# Side-chain swaps in a minibinder against a DUF2383 domain-containing protein

The target is a DUF2383 domain-containing protein from Pseudomonadota.

Target sequence: MSETPASDLKERIDTIEEAYELFLAYAAQGRERDDESEAGGVRAFLGKAIGALDGLHGAAIEAAGNASQGAREWASYLEIVKDDAARAKTLLEFAAAQPFLSSELIDNLNATNHVRTLLTDVFLLDSALDANAGA

Starting binder sequence: SMSKAERIAVYAEKLEEVAEEKGLSPEEAERLARAVINYFELRGDPDLSDEEIIERRVSLLERIIKYLQ

Predicted starting complex, target first:
């Protein structure tokens, strides 16, 4: 469990980024299907990413709660993140529901606008956390 | 000076070489190199030299290859 709201948000961001890196690797393999016996495989990382997205908005709200400047702008931005996270989560859950995960399916998942948009949100959040820490 | 497209081709060639050295087939190496390049187009790069840019991409590629092993 994270000791601070900023630490919890950072852990979720790191989890999402790590999962995406695994998806890139999987997409490159040319596989027709996953192997459900693989511990730490693509399905495990789908679950981790879904879990990180589930709490992302709440963690971000708590991390931003002490901002002395830009509170209104933070609140508006985090509504965008909430919507984007929900859309990305839906796509990850759709992928996780498939009986087989081909490299082609994961490559297409990686290319969706919703996943890419969520990633850009995550990159901005990460930068914003760094800016607050330096304040 | 090289255009953006020319720099991307240089990055792709280098990434493919590293991936093949790590045991990926030419087809896997090409796909992964393209994925890494596209990832950094999305993430963006600060003001870095071409060498630093290549180093970051190679570092990510090597980390991704570890997931395959």
């Amino acid at each position: 469990m994270s000791e601070t709201p900023a630490s919890d948000l950072k852990e979720r961001i790191d989890t999402i980024e790590e999962a995406y890196e695994l998806f890139l690797a999987y997409a490159a393999q040319g596989r027709e299907r996953d192997d459900e016996s693989e511990a730490g495989g693509v399905r495990a990382f789908l679950g981790k990413a879904i879990g990180a997205l589930d709490g992302l908005h709440g963690a971000a709200i708590e991390a931003a709660g002490n901002a002395s400047q830009g509170a209104r702008e933070w609140a508006s931005y985090l509504e965008i993140v909430k919507d984007d996270a929900a859309r990305a989560k839906t796509l990850l859950e759709f992928a996780a529901a498939q009986p087989f995960l081909s490299s082609e399916l994961i490559d297409n998942l990686n290319a969706t606008n919703h996943v890419r948009t969520l990633l850009t949100d995550v990159f901005l959040l990460d930068s914003a956390l760094d800016a607050n820490a330096g304040a | 000076s090289m255009s953006k497209a020319e720099r991307i081709a240089v990055y792709a060639e280098k990434l493919e070489e590293v991936a093949e050295e790590k045991g990926l087939s030419p087809e896997e190496a090409e796909r992964l190199a393209r994925a890494v390049i596209n990832y950094f187009e999305l993430r963006g790069d600060p003001d870095l030299s071409d060498e630093e840019i290549i180093e970051r991409r190679v570092s990510l590629l090597e980390r991704i290859i570890k997931y395959l092993q």

Every structure and outcome described here reflects a computational prediction of the interface, and none is a laboratory measurement.

## The binder's third helix

The first variant, I64→V + Y67→F, is predicted to bind better than the starting design. Valine at binder position 64 keeps the isoleucine's contacts with the target's E21, L24 and A25. At position 67, tyrosine lies against the target's E18, E21 and L22, whereas phenylalanine leaves E18 and reaches F45. Elsewhere, the binder's Y39 loses touch with the target's L24. A ring without a hydroxyl may suit the nonpolar surface of L22 and F45, although the effects of the two swaps cannot be separated. This variant becomes the parent, the best design so far, on which further swaps are made.

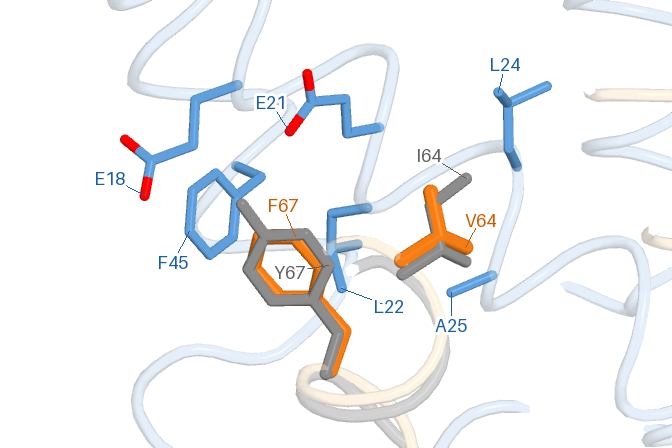
I64→V + Y67→F near the target's E21, L22, L24, A25 and F45, with old side chains in gray, new ones in orange and target residues in blue. These views use one predicted model apiece and draw its polar contacts as dashes; the text goes by what most predictions agree on, which may be fewer bonds.

## The middle of the second helix

Y39→P is predicted to weaken binding sharply. In the parent, the tyrosine ring rests on the target's Y20 and F123; with proline, the binder cannot be placed reliably on the target. Proline removes the aromatic surface and lacks the backbone hydrogen that a helix needs, so both packing and helix shape probably suffer. The tyrosine stays.

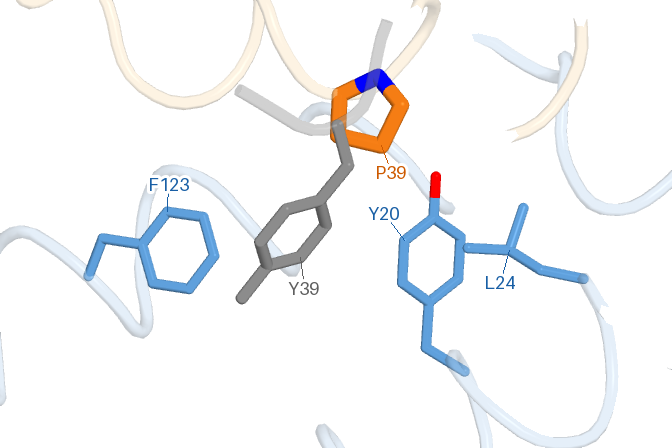
Y39→P beside the target's Y20, L24 and F123.

With A35→E, predicted binding is much weaker, and the parent is retained. The binder's alanine only grazes the target's L24, yet glutamate leaves the complex without a dependable model. One plausible reading is that a carboxylate is poorly accommodated between the nonpolar L24 and the target's acidic D107 nearby.

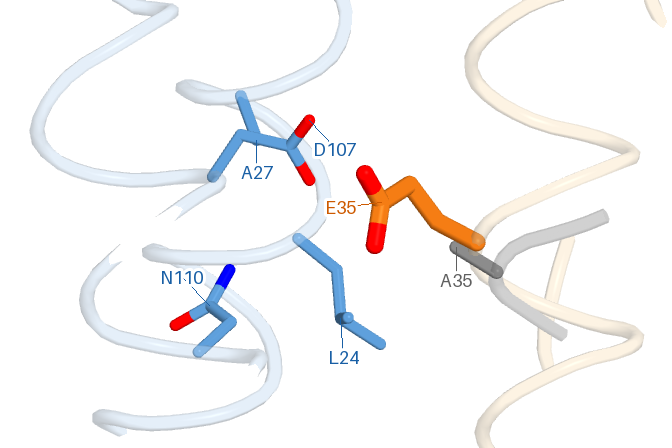
A35→E with the target's L24, A27, D107 and N110.

## Packing and charge across both helices

The variant L32→I + V64→E is predicted to bind far worse and is set aside. The parent's L32 sits on the target's A28, and its V64 meets the target's E21, L24 and A25. The variant's placement is too uncertain for new contacts to be read. Glutamate at 64 would bring a negative charge against E21 and onto a nonpolar patch, which makes it the likelier cause, but the branching of isoleucine at 32 may also contribute.

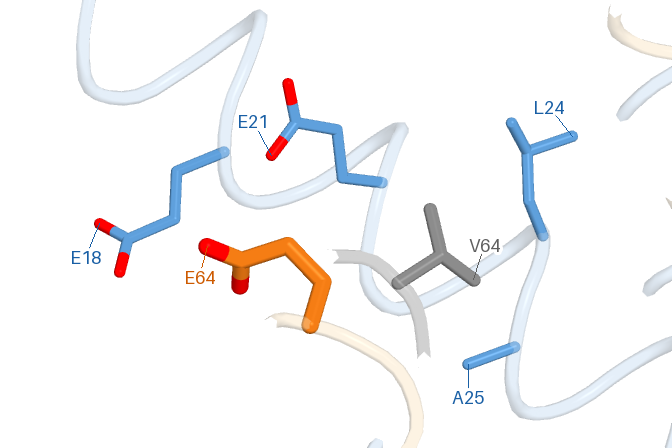
V64→E near the target's E18, E21, L24 and A25, with the variant superimposed on the earlier design's pose.

Predicted binding is far weaker with L60→M + V64→P. Both original side chains touch the target's E21, with V64 also covering L24 and A25, and no trustworthy arrangement emerges once they are replaced. Proline may well distort the third helix where it meets the target. Methionine is the milder substitution, but it cannot be judged from this pair, and neither swap is kept.

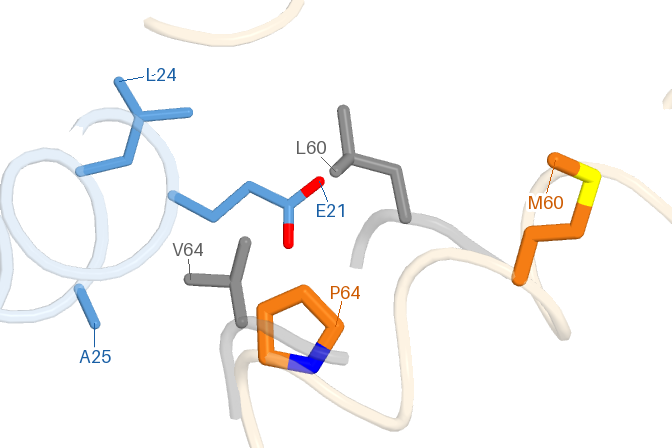
L60→M + V64→P near the target's E21, L24 and A25, with the variant overlaid on the earlier design's pose.

A35→R leaves predicted binding essentially unchanged. Where alanine merely brushes the target's L24, arginine extends over the target's A27 and A28 and forms a salt bridge with D107. Its tolerance, in contrast to glutamate, is consistent with a nearby negative charge. The added contacts bring no net gain, perhaps because ordering a long side chain and stripping water from its charge offset them. Alanine remains in the parent.

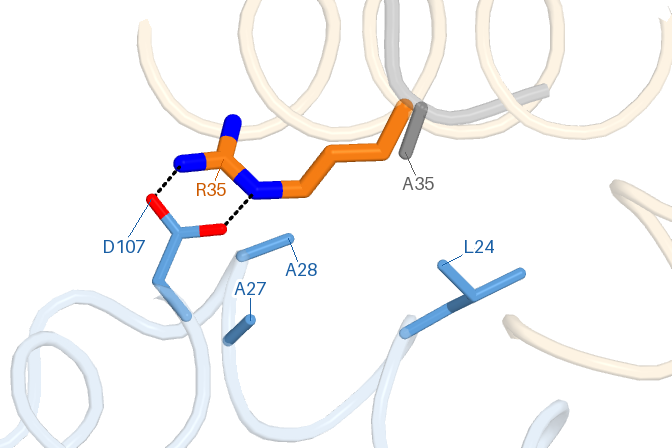
A35→R among the target's L24, A27, A28 and D107.

R63→Q is predicted to weaken binding greatly. The binder's arginine forms a salt bridge with the target's E21, and the glutamine variant has no well-defined position on the target. Glutamine can donate hydrogen bonds, but it is shorter and neutral. Because the binder's L60, V64 and F67 all crowd E21, that carboxylate may depend on a charged partner. Arginine is retained.

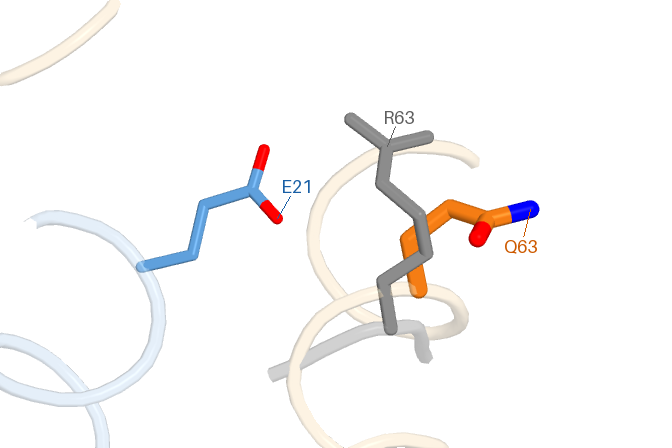
R63→Q opposite the target's E21.

For R43→Y + L68→E, predicted binding is much weaker than the parent's. The binder's R43 pairs with the target's E17 and lies along F123, while its L68 rests on the target's A25 and Q29. Tyrosine cannot supply the charge pair, and glutamate puts a charge where a hydrocarbon side chain had been. Either could explain why the modelled complex becomes unreliable, and both are dropped.

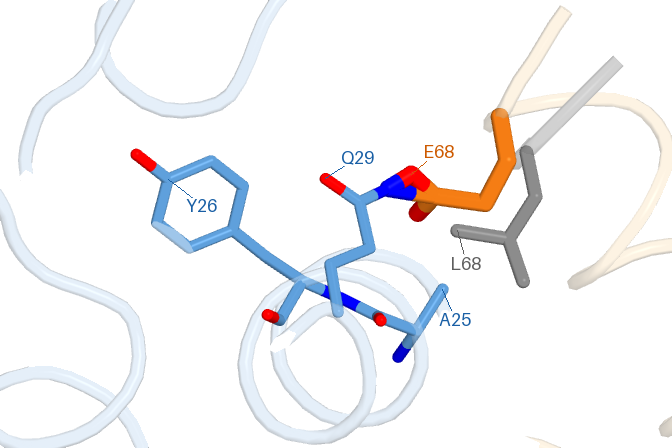
L68→E near the target's A25, Y26 and Q29.

A35→I is predicted to bind far worse, so alanine stays. A larger nonpolar residue could in principle improve on alanine's glancing contact with the target's L24, but no credible bound arrangement results. Size alone is an unlikely explanation, since arginine is tolerated. Isoleucine branches next to the backbone and may crowd a narrow gap from which a flexible arginine can escape.

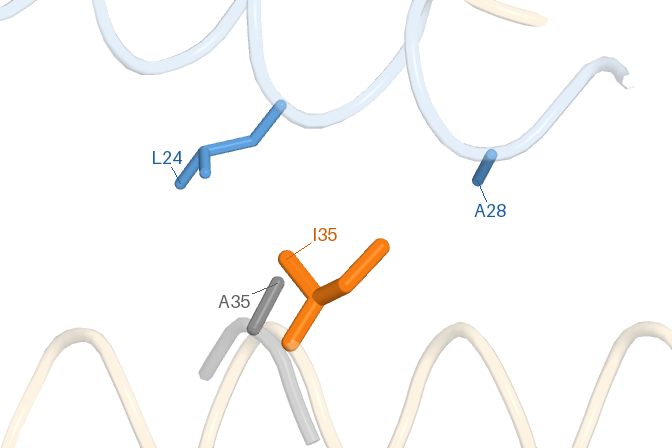
A35→I beside the target's L24 and A28.

Predicted binding is weaker with R43→S, which is also discarded. Serine is too short to reproduce either arginine's salt bridge with the target's E17 or its packing on F123, and the binder's placement becomes uncertain. This single swap shows that R43 matters to the prediction in its own right, although it does not separate the value of the charge from that of the long side chain.

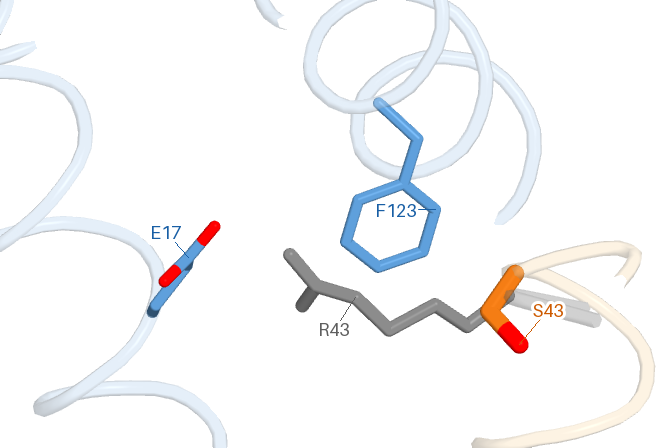
R43→S with the target's E17 and F123.

## The end of the third helix

V64→L is predicted to strengthen binding substantially, and the variant becomes the parent. Leucine touches the same target residues as valine: E21, L24 and A25. The contacts that change are on the second helix, where the binder's A35 and Y39 now both pack against the target's L24. Leucine reaches farther than valine and favors a helical backbone more than valine or isoleucine does, so it may seat both helices more snugly around L24.

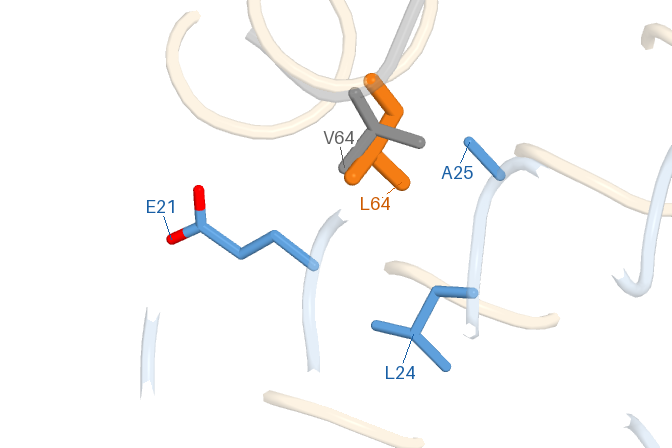
V64→L against the target's E21, L24 and A25.

The F67→N variant is predicted to bind worse than this new parent. Phenylalanine spans the target's E21, L22 and F45, whereas asparagine holds on to L22 alone. A small polar amide presumably covers this largely nonpolar surface less well than a broad ring, and phenylalanine is kept.

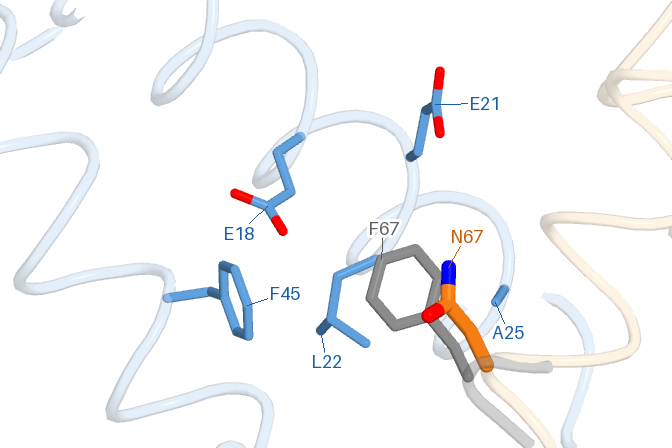
F67→N near the target's E18, E21, L22, A25 and F45.

With L68→I, predicted binding is stronger, and the swap passes into the parent. Isoleucine rests on the target's A25 and Q29 just as leucine does, while the binder's F67 loses its contact with the target's F45. These contacts do not explain the gain. A subtle difference in fit is possible, and so close to the chain's end, isoleucine's lower preference for helices may cost little.

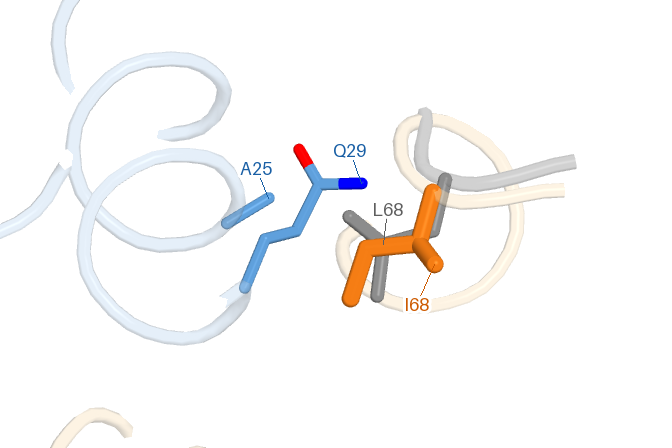
L68→I on the target's A25 and Q29.

## The flanks of the second helix

L42→R is predicted to weaken binding severely. The binder's leucine nestles among the target's R116, L119, T120 and F123. Arginine gives up that packing and brings its positive charge close to that of R116. Repulsion and the loss of a compact nonpolar side chain probably act together, and leucine stays.

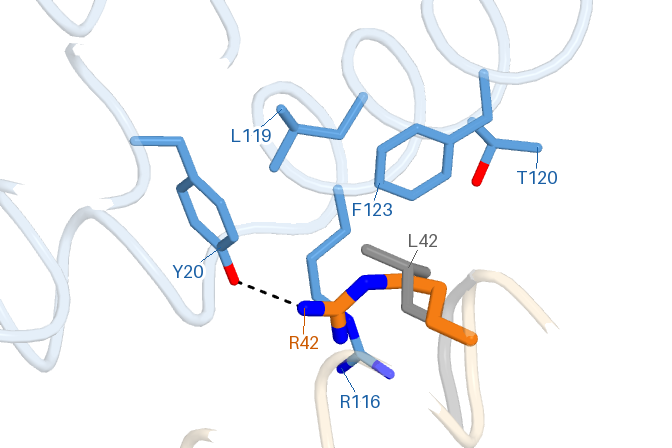
L42→R among the target's Y20, R116, L119, T120 and F123.

E28→V + N38→D is predicted to bind better and becomes the parent. At binder position 28, valine makes only marginal contact with the target's A28 and Q29, as glutamate did. At position 38, asparagine has no persistent partner on the target, whereas aspartate forms a salt bridge with R116. That charge pair is the more evident explanation, and it agrees with the poor showing of a positive charge near R116. Since the swaps occur together, however, neither can be given the credit alone.

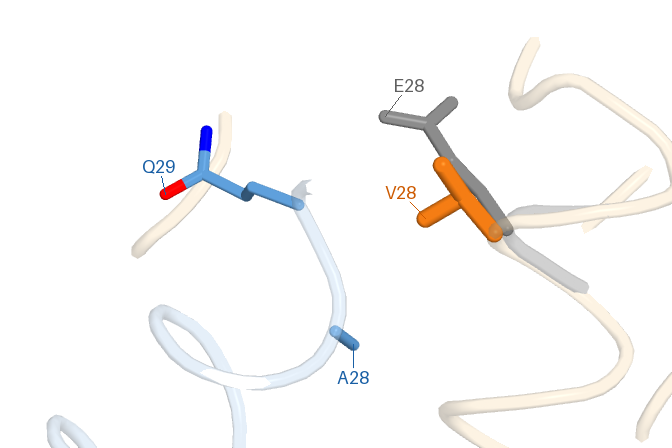
E28→V beside the target's A28 and Q29.

R31→Y is predicted to bind about as well as the parent. Arginine packs on the target's A28 and donates a hydrogen bond to its backbone. Tyrosine instead lies on the target's A27, A28 and D107, with a hydrogen bond to D107. Meanwhile, the binder's L42 loses the target's L119 and F123, and its L64 loses A25. The local gains appear to be balanced by looser packing elsewhere, and arginine is retained.

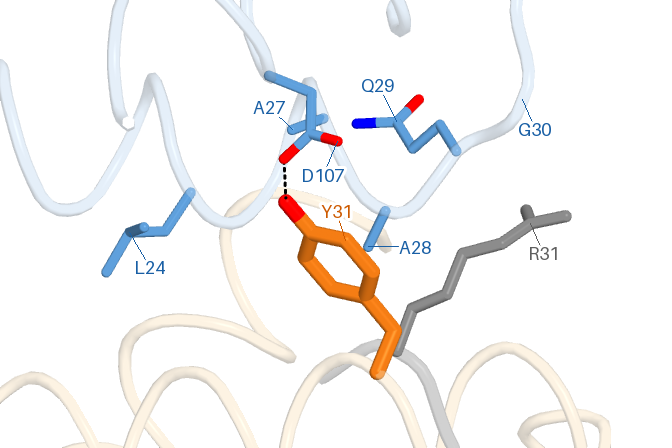
R31→Y near the target's A27, A28 and D107.

## The interface as a whole

The best design overall is the E28→V + N38→D variant, which differs from the start by E28→V + N38→D + I64→L + Y67→F + L68→I. It is predicted to bind far better than the starting design, and its interface is modelled with confidence. In this model, the binder's F67 again touches the target's F45, while its Y39 no longer packs on L24.

Final binder sequence: SMSKAERIAVYAEKLEEVAEEKGLSPEVAERLARAVIDYFELRGDPDLSDEEIIERRVSLLERLIKFIQ

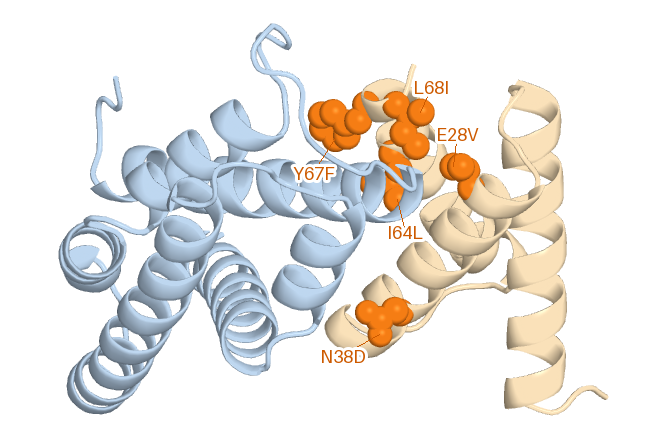
The final complex, with the target in pale blue, the binder in pale orange and side chains that differ from the start as orange spheres.

The predictions favor a binder that lays two intact helices over the target's nonpolar surface. On the third helix, they favor leucine at 64 against the target's L24 and A25, an aromatic ring at 67 over L22 and F45, and isoleucine at 68 on A25 and Q29. On the second, they favor tyrosine at 39 against the target's Y20 and F123, and leucine at 42 among R116, L119, T120 and F123. The binder's L32 and L60 also pack on the target, though neither is varied alone.

Around this core, the predictions favor complementary charges: arginine at binder positions 43 and 63 for the target's E17 and E21 and, less certainly, aspartate at 38 for R116. Alanine suffices at 35, and reaching the target's D107 from position 31 or 35 brings no predicted advantage.

The predictions disfavor a positive charge at 42, glutamate or isoleucine at 35, a small polar residue at 67, and the loss of either salt-bridging arginine. Proline in the contact helices and glutamate at 64 or 68 are also best avoided, although the evidence against them at 64 and 68 comes only from paired swaps.